The surface covered by this nanobody lay on a DUF6522 family protein from Roseobacteraceae, where exposed strand edges and short helices surrounded a hydrophobic patch with a charged rim. All structures and binding changes described here were predictions of a computational model, not observations.

The target sequence: MKLSLANGQVTVDGADLAPLLAMEPDGLRRKMRDGDVRILSETGEGDDAGRQRVTFWTKQWRVRLTCDAEGVVVKQSRARIGP

The starting nanobody: QVQLVESGGGSVQAGGSLRLSCAASGNISNVRAMGWFRQAPGKEREGVAALFIFGSIPYYADSVKGRFTVSLDNAKNTVYLQMNSLKPEDTALYYCAAVSWQWDSPSGRVIITQYWGQGTQVTVSA

This is the structural model for those sequences.
Amino acid sequence: MKLSLANGQVTVDGADLAPLLAMEPDGLRRKMRDGDVRILSETGEGDDAGRQRVTFWTKQWRVRLTCDAEGVVVKQSRARIGP
Amino acid sequence: QVQLVESGGGSVQAGGSLRLSCAASGNISNVRAMGWFRQAPGKEREGVAALFIFGSIPYYADSVKGRFTVSLDNAKNTVYLQMNSLKPEDTALYYCAAVSWQWDSPSGRVIITQYWGQGTQVTVSA
Repeated sequence: MKLSLANGQVTVDGADLAPLLAMEPDGLRRKMRDGDVRILSETGEGDDAGRQRVTFWTKQWRVRLTCDAEGVVVKQSRARIGP
Repeated sequence: QVQLVESGGGSVQAGGSLRLSCAASGNISNVRAMGWFRQAPGKEREGVAALFIFGSIPYYADSVKGRFTVSLDNAKNTVYLQMNSLKPEDTALYYCAAVSWQWDSPSGRVIITQYWGQGTQVTVSA
């Protein structure tokens, strides 16, 4: 999986993200519209310069993606956080 | 373009309190979450507290639960961090952060933008 890192933005294909959150792309779109997806993104500083970490939450799941400076995901975690 | 300006940092003795403020301006209509990170020298930046605009559920790191409170004044577009019972280990540069995200329908992609303030120093002496 590869993220796009350009212009201070992180871009991820809905087709890649949605299955990690146990849903279809159209379901992800609707949940994002309805405010049911929470997202935080952070850039690395110091020793982590050039890395980006993005965390996605729904009521049921936390997905965390860490990528290098080219956007290649080097770490991925998924945890169930609700029923 | 979102600008974040922190204030309220300073020096305090252990057991004291500080209140940080972060005013957001610019194109803020798409901001979905605001919160606070901190970075002590030689350590990774860590999340401290966040408030997601939809859902209204605050997040707190375990090390600050019961001592710190995050809140949002929508009328002023300002997020606050009330820090009570401060400890020397709370010494760090505290950053305000804001996140916007949107679905790009033509491409089917999720676009995420993170904004950072310049940081405000908090120093807690024993």

Residues were numbered sequentially along each chain. The binder's CDR3 ran beside a target strand, with Gly108, Val110 and Ile112 forming backbone hydrogen bonds to the target's Gly14, Val12 and Val10, respectively. CDR2 lay near the target's Gly35 and Arg38. Each variant was built on the running best, initially this starting design.

The first variant, G108R, scored about level with the start. The backbone hydrogen bond to the target's Gly14 survived, and the arginine added a salt bridge to Asp26. Exposed charges are already well solvated by water, which may explain why pairing them brought no clear gain. The mutation was not kept.

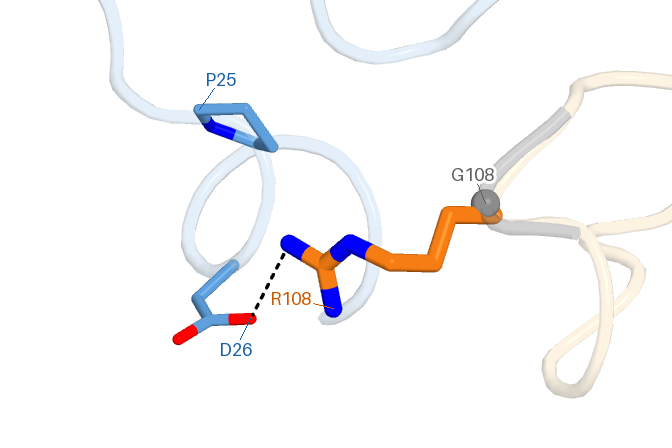
G108R beside the target's Pro25 and Asp26, with the old residue in gray, the new side chain in orange and target residues in blue. Here and below, any dashes link polar atoms that lie close in one sampled model; the discussion ignores those that don't recur across predictions.

T113P was disfavored by the calculation. Thr113 had rested against the target's Gln9 and hydrogen-bonded to it, whereas proline only grazed it. Proline has neither a hydroxyl nor a backbone NH, and it restricts the chain, so lost bonding and altered geometry could both have contributed.

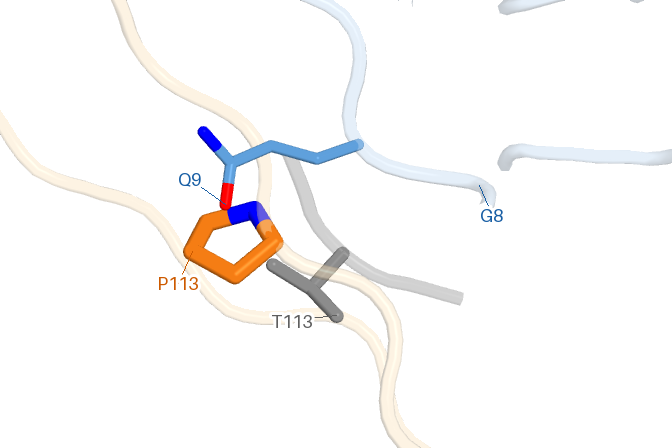
T113P near the target's Gly8 and Gln9.

Together, G108E, V110H and I111V scored below the running best. The backbone pairing held, and Val111 still met the target's Gln9. His110, however, traded valine's packing against target Val12 for Leu28 and Arg29, while the binder's Trp103 lost target Pro25 and Leu28. The larger, more polar histidine may have crowded the tryptophan, though it was not tested alone.

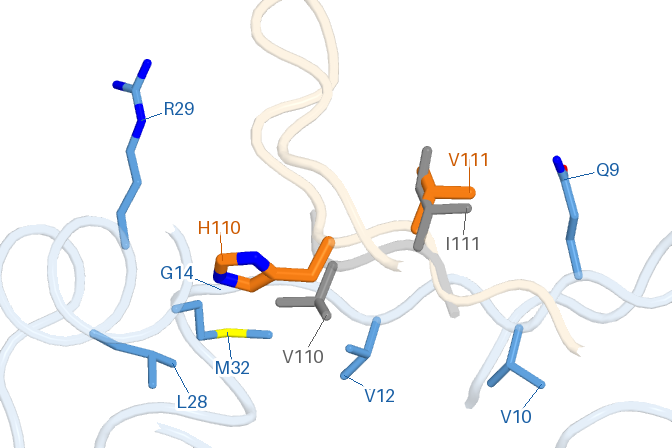
V110H and I111V with the target's Gln9, Val12, Leu28, Arg29 and Met32.

The combination of Q102S, W103M and G108P was computed to be unfavorable. Trp103 had spread across the target's Gly14, Pro25, Leu28, Arg29 and Met32, and the slimmer methionine no longer reached Gly14 or Pro25. Ser102 gave up only a marginal contact. Pro108 kept its backbone bond, but neighboring Arg109 lost its salt bridge to target Asp13. Reduced coverage and the lost charge pair were both plausible causes.

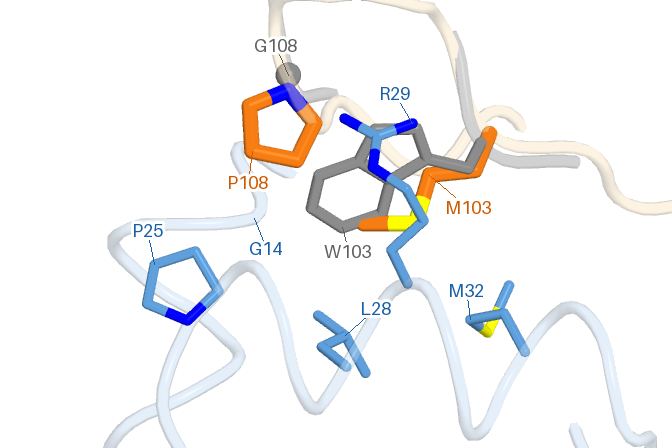
W103M and G108P with the target's Gly14, Pro25, Leu28, Arg29 and Met32.

A variant carrying F52I, I111L, I112M and Q114R scored below the running best, and the binder shifted. Phe52 had lain against the target's Arg38, Leu40 and Trp57, but isoleucine found no lasting partner. Met112 gave up isoleucine's backbone bond and its seat among target Val10, Ile39 and Phe56, meeting Gln9 instead. Leu111 moved to target Thr11, and Arg114 lost Ser41. Several supports seemed to have gone at once.

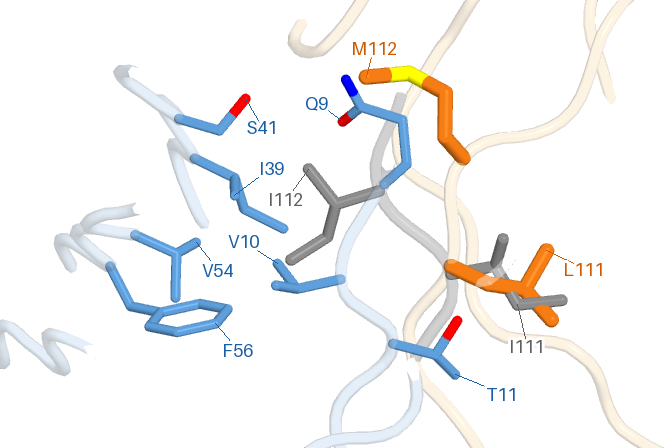
I112M and I111L with the target's Gln9, Val10, Thr11, Ile39 and Phe56.

V110L alone was computed to be roughly neutral. Leucine preserved the backbone bond to the target's Val12 and the contact with Met32, but no longer packed against Val12. The site apparently tolerated a larger hydrophobic side chain without rewarding it, and the starting design remained the running best.

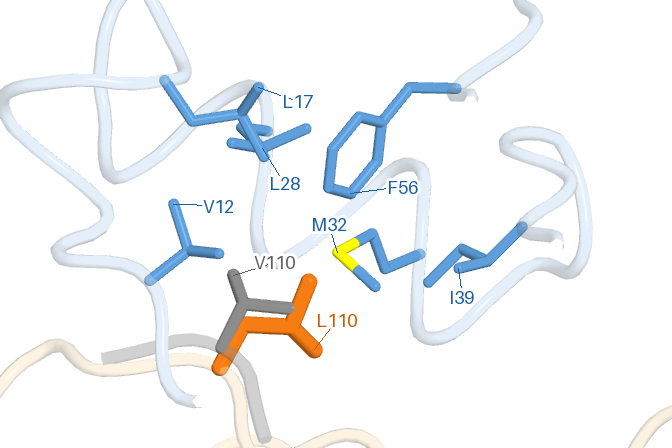
V110L with the target's Val12, Leu17, Leu28 and Met32.

In CDR2, F54K was favored by the calculation. Phenylalanine had simply leaned on the target's Gly35. Lysine kept that contact, hydrogen-bonded to the backbone of Asp34 and Gly35, and formed a salt bridge with Asp36. This acidic stretch, with its available carbonyl oxygens, probably suited an ammonium group better than a nonpolar ring. F54K was carried forward.

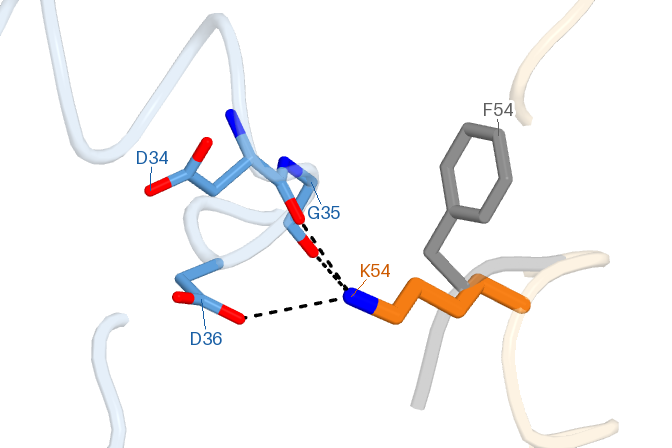
F54K beside the target's Asp34, Gly35 and Asp36.

Added to that design, W101Y, Q102Y and S105D scored above it. Tyr101 retained tryptophan's contacts with the target's Val37, Arg38 and Ile39 and added a hydrogen bond to the Ile39 backbone. Asp105 formed a salt bridge with target Arg29, where serine had lacked a stable partner. Tyr102, like glutamine before it, only brushed target Met32. Either new polar interaction might have helped, and all three mutations entered the running best.

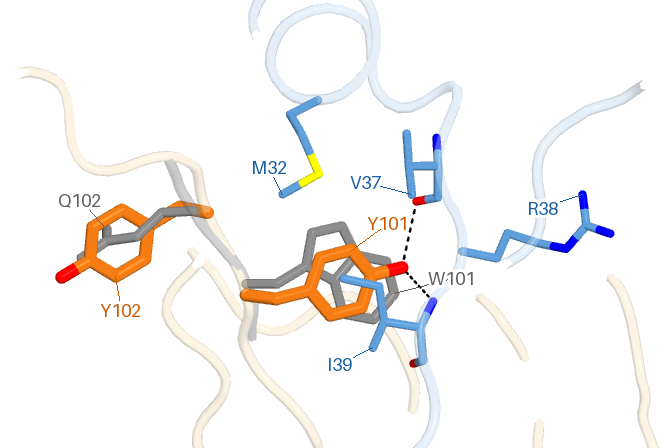
W101Y and Q102Y with the target's Met32, Val37, Arg38 and Ile39.

The set I57V, Y101E, R109K and T113R was disfavored by the calculation. Glu101 held on to the target's Ile39 but lost tyrosine's bond to Val37 and its packing against Arg38. Arg113 lost threonine's bond to target Gln9. Val57 still touched target Arg38, and Lys109 paired with Asp13, so positions 101 and 113 looked the likelier causes, though neither was isolated here.

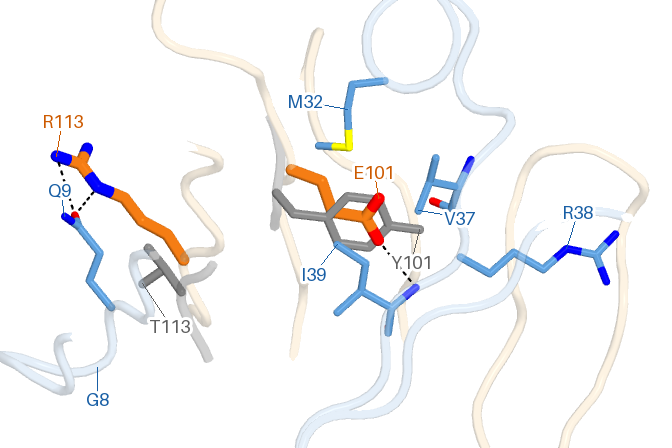
Y101E and T113R with the target's Gln9, Val37, Arg38 and Ile39.

With I57R, Y59H, G108T and R109I, the design scored far below the running best. Arg57 lost isoleucine's contact with the target's Arg38, perhaps through charge repulsion, and nearby Lys54 lost part of its hold on the acidic stretch. Ile109 still touched target Thr11 and Asp13 but offered the aspartate no positive charge. His59 stayed against target Trp57, and a new hydrogen bond from Thr108 to Asp13 evidently did not compensate.

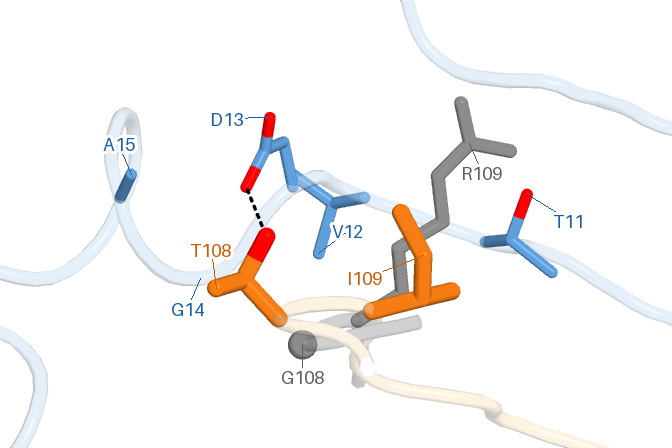
R109I and G108T along the target's Thr11 to Ala15.

A33V, I57H, Y101H and V110P were together computed to be strongly unfavorable. The binder could not be placed reliably on the target, so there were no new contacts to interpret. One suspect was Pro110: valine had paired with the backbone of target Val12, and proline, lacking an amide hydrogen, tends to disrupt such pairing.

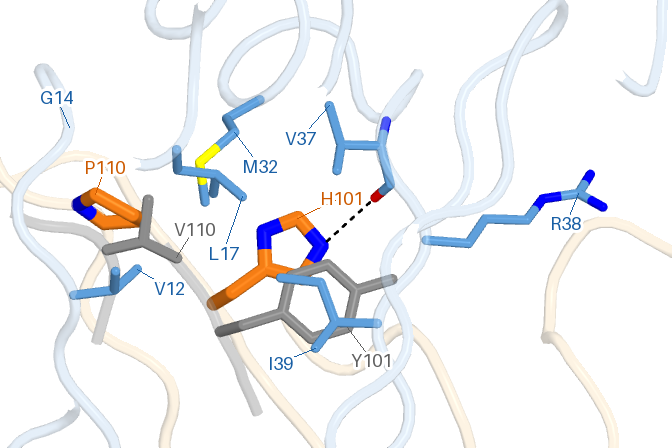
V110P and Y101H with the target's Val12, Met32, Val37 and Ile39.

G108Y by itself scored about the same as the running best. Tyrosine kept the backbone bond to the target's Gly14, lay against Pro25 and hydrogen-bonded to Asp26. Meanwhile the binder's Trp103 lost Pro25, so one ring may merely have substituted for another. The running best stayed unchanged.

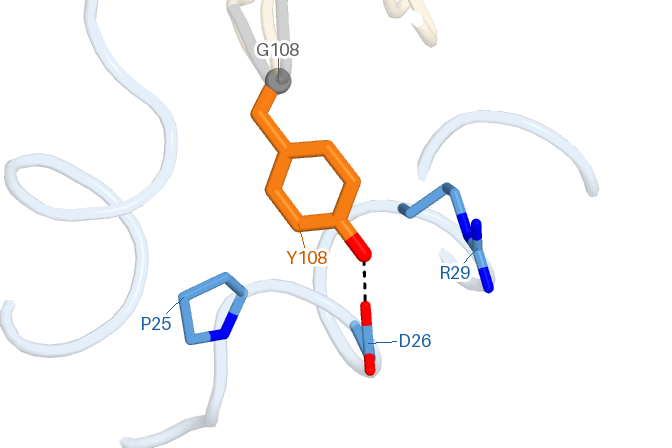
G108Y near the target's Pro25, Asp26 and Arg29.

The variant with F52S, V110D, I111L and I112L was heavily disfavored by the calculation, and it docked differently. CDR3 slid along the target strand, so position 110 paired with target Gly14 instead of Val12, and position 112 with Val12 instead of Val10. Asp110 reached target Arg29, while Ser52 exchanged phenylalanine's broad contacts for Gly35. Placing a charge at a hydrophobic position may have encouraged this slip in register.

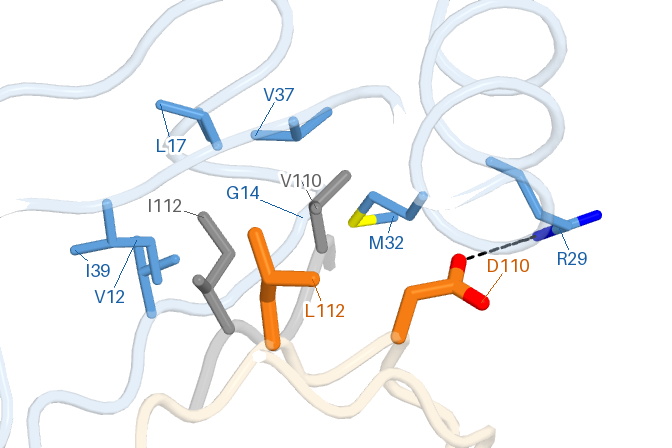
I112L and V110D with the target's Val12, Gly14, Arg29 and Met32, the old binder overlaid on the new pose.

The group F52Y, V99I, G108Y and Q114T was computed to be favorable. Tyr52 stayed against the target's Arg38 and Ile39, giving up Leu40 and Trp57 but gaining a hydrogen bond to the Ile39 backbone. Ile99 remained peripheral, Thr114 lost glutamine's bond to target Ser41, and Tyr108 repeated its earlier contacts. The binder's framework also gained contacts with target Leu40 and Glu42. Since G108Y alone had been neutral, Tyr52 was an appealing but unproven explanation. All four mutations were carried forward.

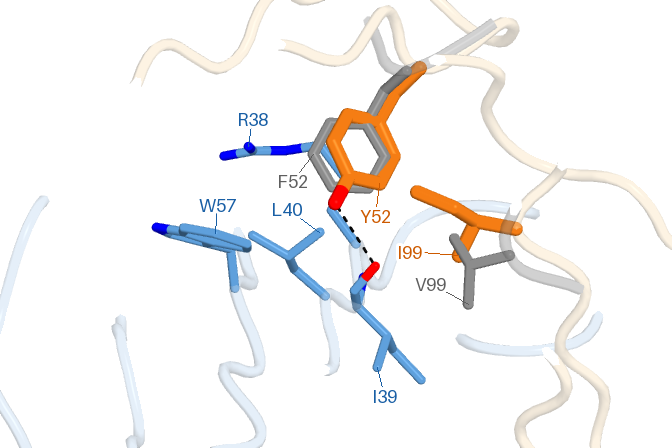
F52Y and V99I with the target's Arg38, Ile39, Leu40 and Trp57.

I57V, R109K and I112L scored below this new running best. Leu112 kept its backbone bond but no longer reached the target's Phe56. Val57 drew back from target Arg38, and Lys109 kept Thr11 while losing Val12 and the Asp13 salt bridge. Each mutation was chemically conservative, but their losses may have added up.

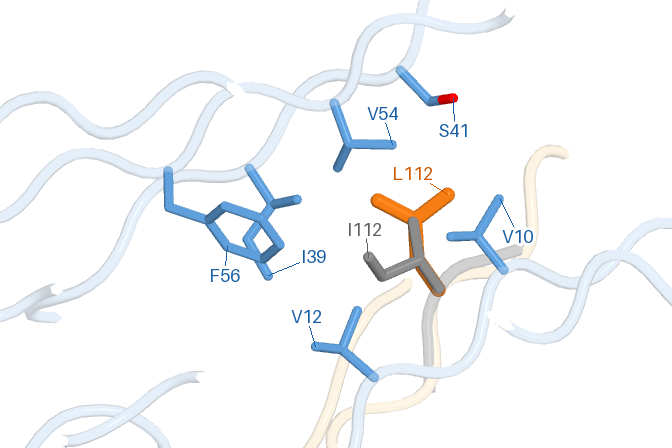
I112L among the target's Val10, Ile39 and Phe56.

Y52R, Y59E and I112V together scored far below the running best. Arg52 lost tyrosine's bond to the target's Ile39 and put a positive charge beside Arg38. Glu59 abandoned tyrosine's contacts with target Leu40 and Trp57. The shorter Val112 kept its backbone bond but packed only against Ile39. Repulsion and thinner hydrophobic packing probably both contributed.

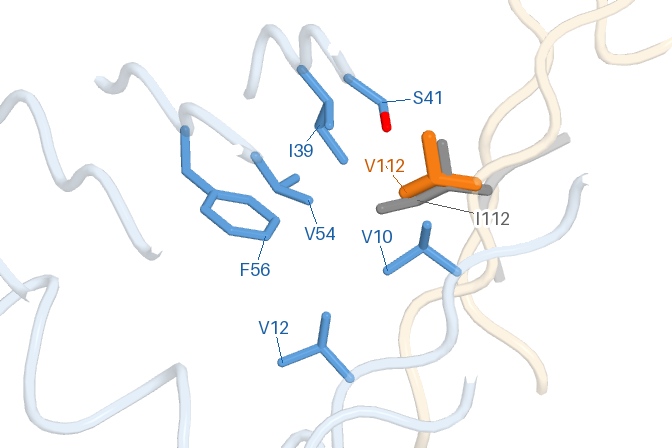
I112V among the target's Val10, Ile39 and Phe56.

The overall best therefore carried F52Y, F54K, V99I, W101Y, Q102Y, S105D, G108Y and Q114T. It scored far above the start, and its interface was predicted with confidence.

Its sequence: QVQLVESGGGSVQAGGSLRLSCAASGNISNVRAMGWFRQAPGKEREGVAALYIKGSIPYYADSVKGRFTVSLDNAKNTVYLQMNSLKPEDTALYYCAAISYYWDDPSYRVIITTYWGQGTQVTVSA

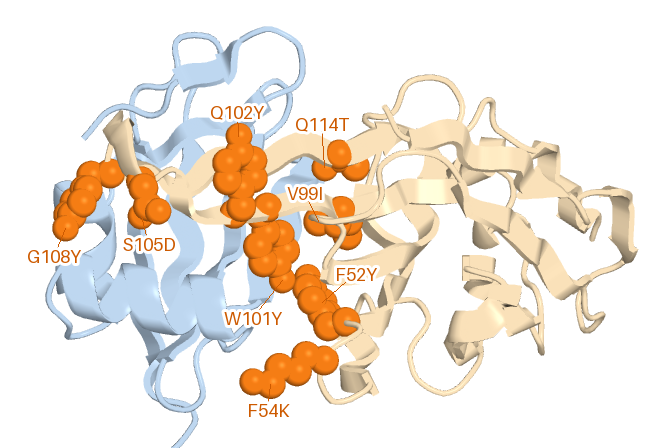
The whole final complex, with the target in pale blue, the binder in pale orange and side chains differing from the start as orange spheres.

What the predictions favored against this target was a CDR3 paired in register with the exposed strand through binder positions 108, 110 and 112. Position 110 accepted valine or leucine against target Met32, while only isoleucine, of the residues tried at 112, spanned Val10, Ile39 and Phe56. Position 108 tolerated glycine, arginine or tyrosine. Around this core, the favored binder had Trp103 across the target's helical surface, tyrosines at 52 and 101 bonding to the Ile39 backbone, Ile57 against Arg38, and Tyr59 over Leu40 and Trp57.

At the rim, the predictions favored complementary polar partners: binder Lys54 for target Asp36, Asp105 for Arg29, Arg109 for Asp13 and Thr113 for Gln9. They disfavored proline at 113 and, on the evidence of combined mutations only, proline or polar residues at 110, replacements for Ile112, loss of the aromatic rings at 52, 59, 101 and 103, and positive charges facing the target's Arg38.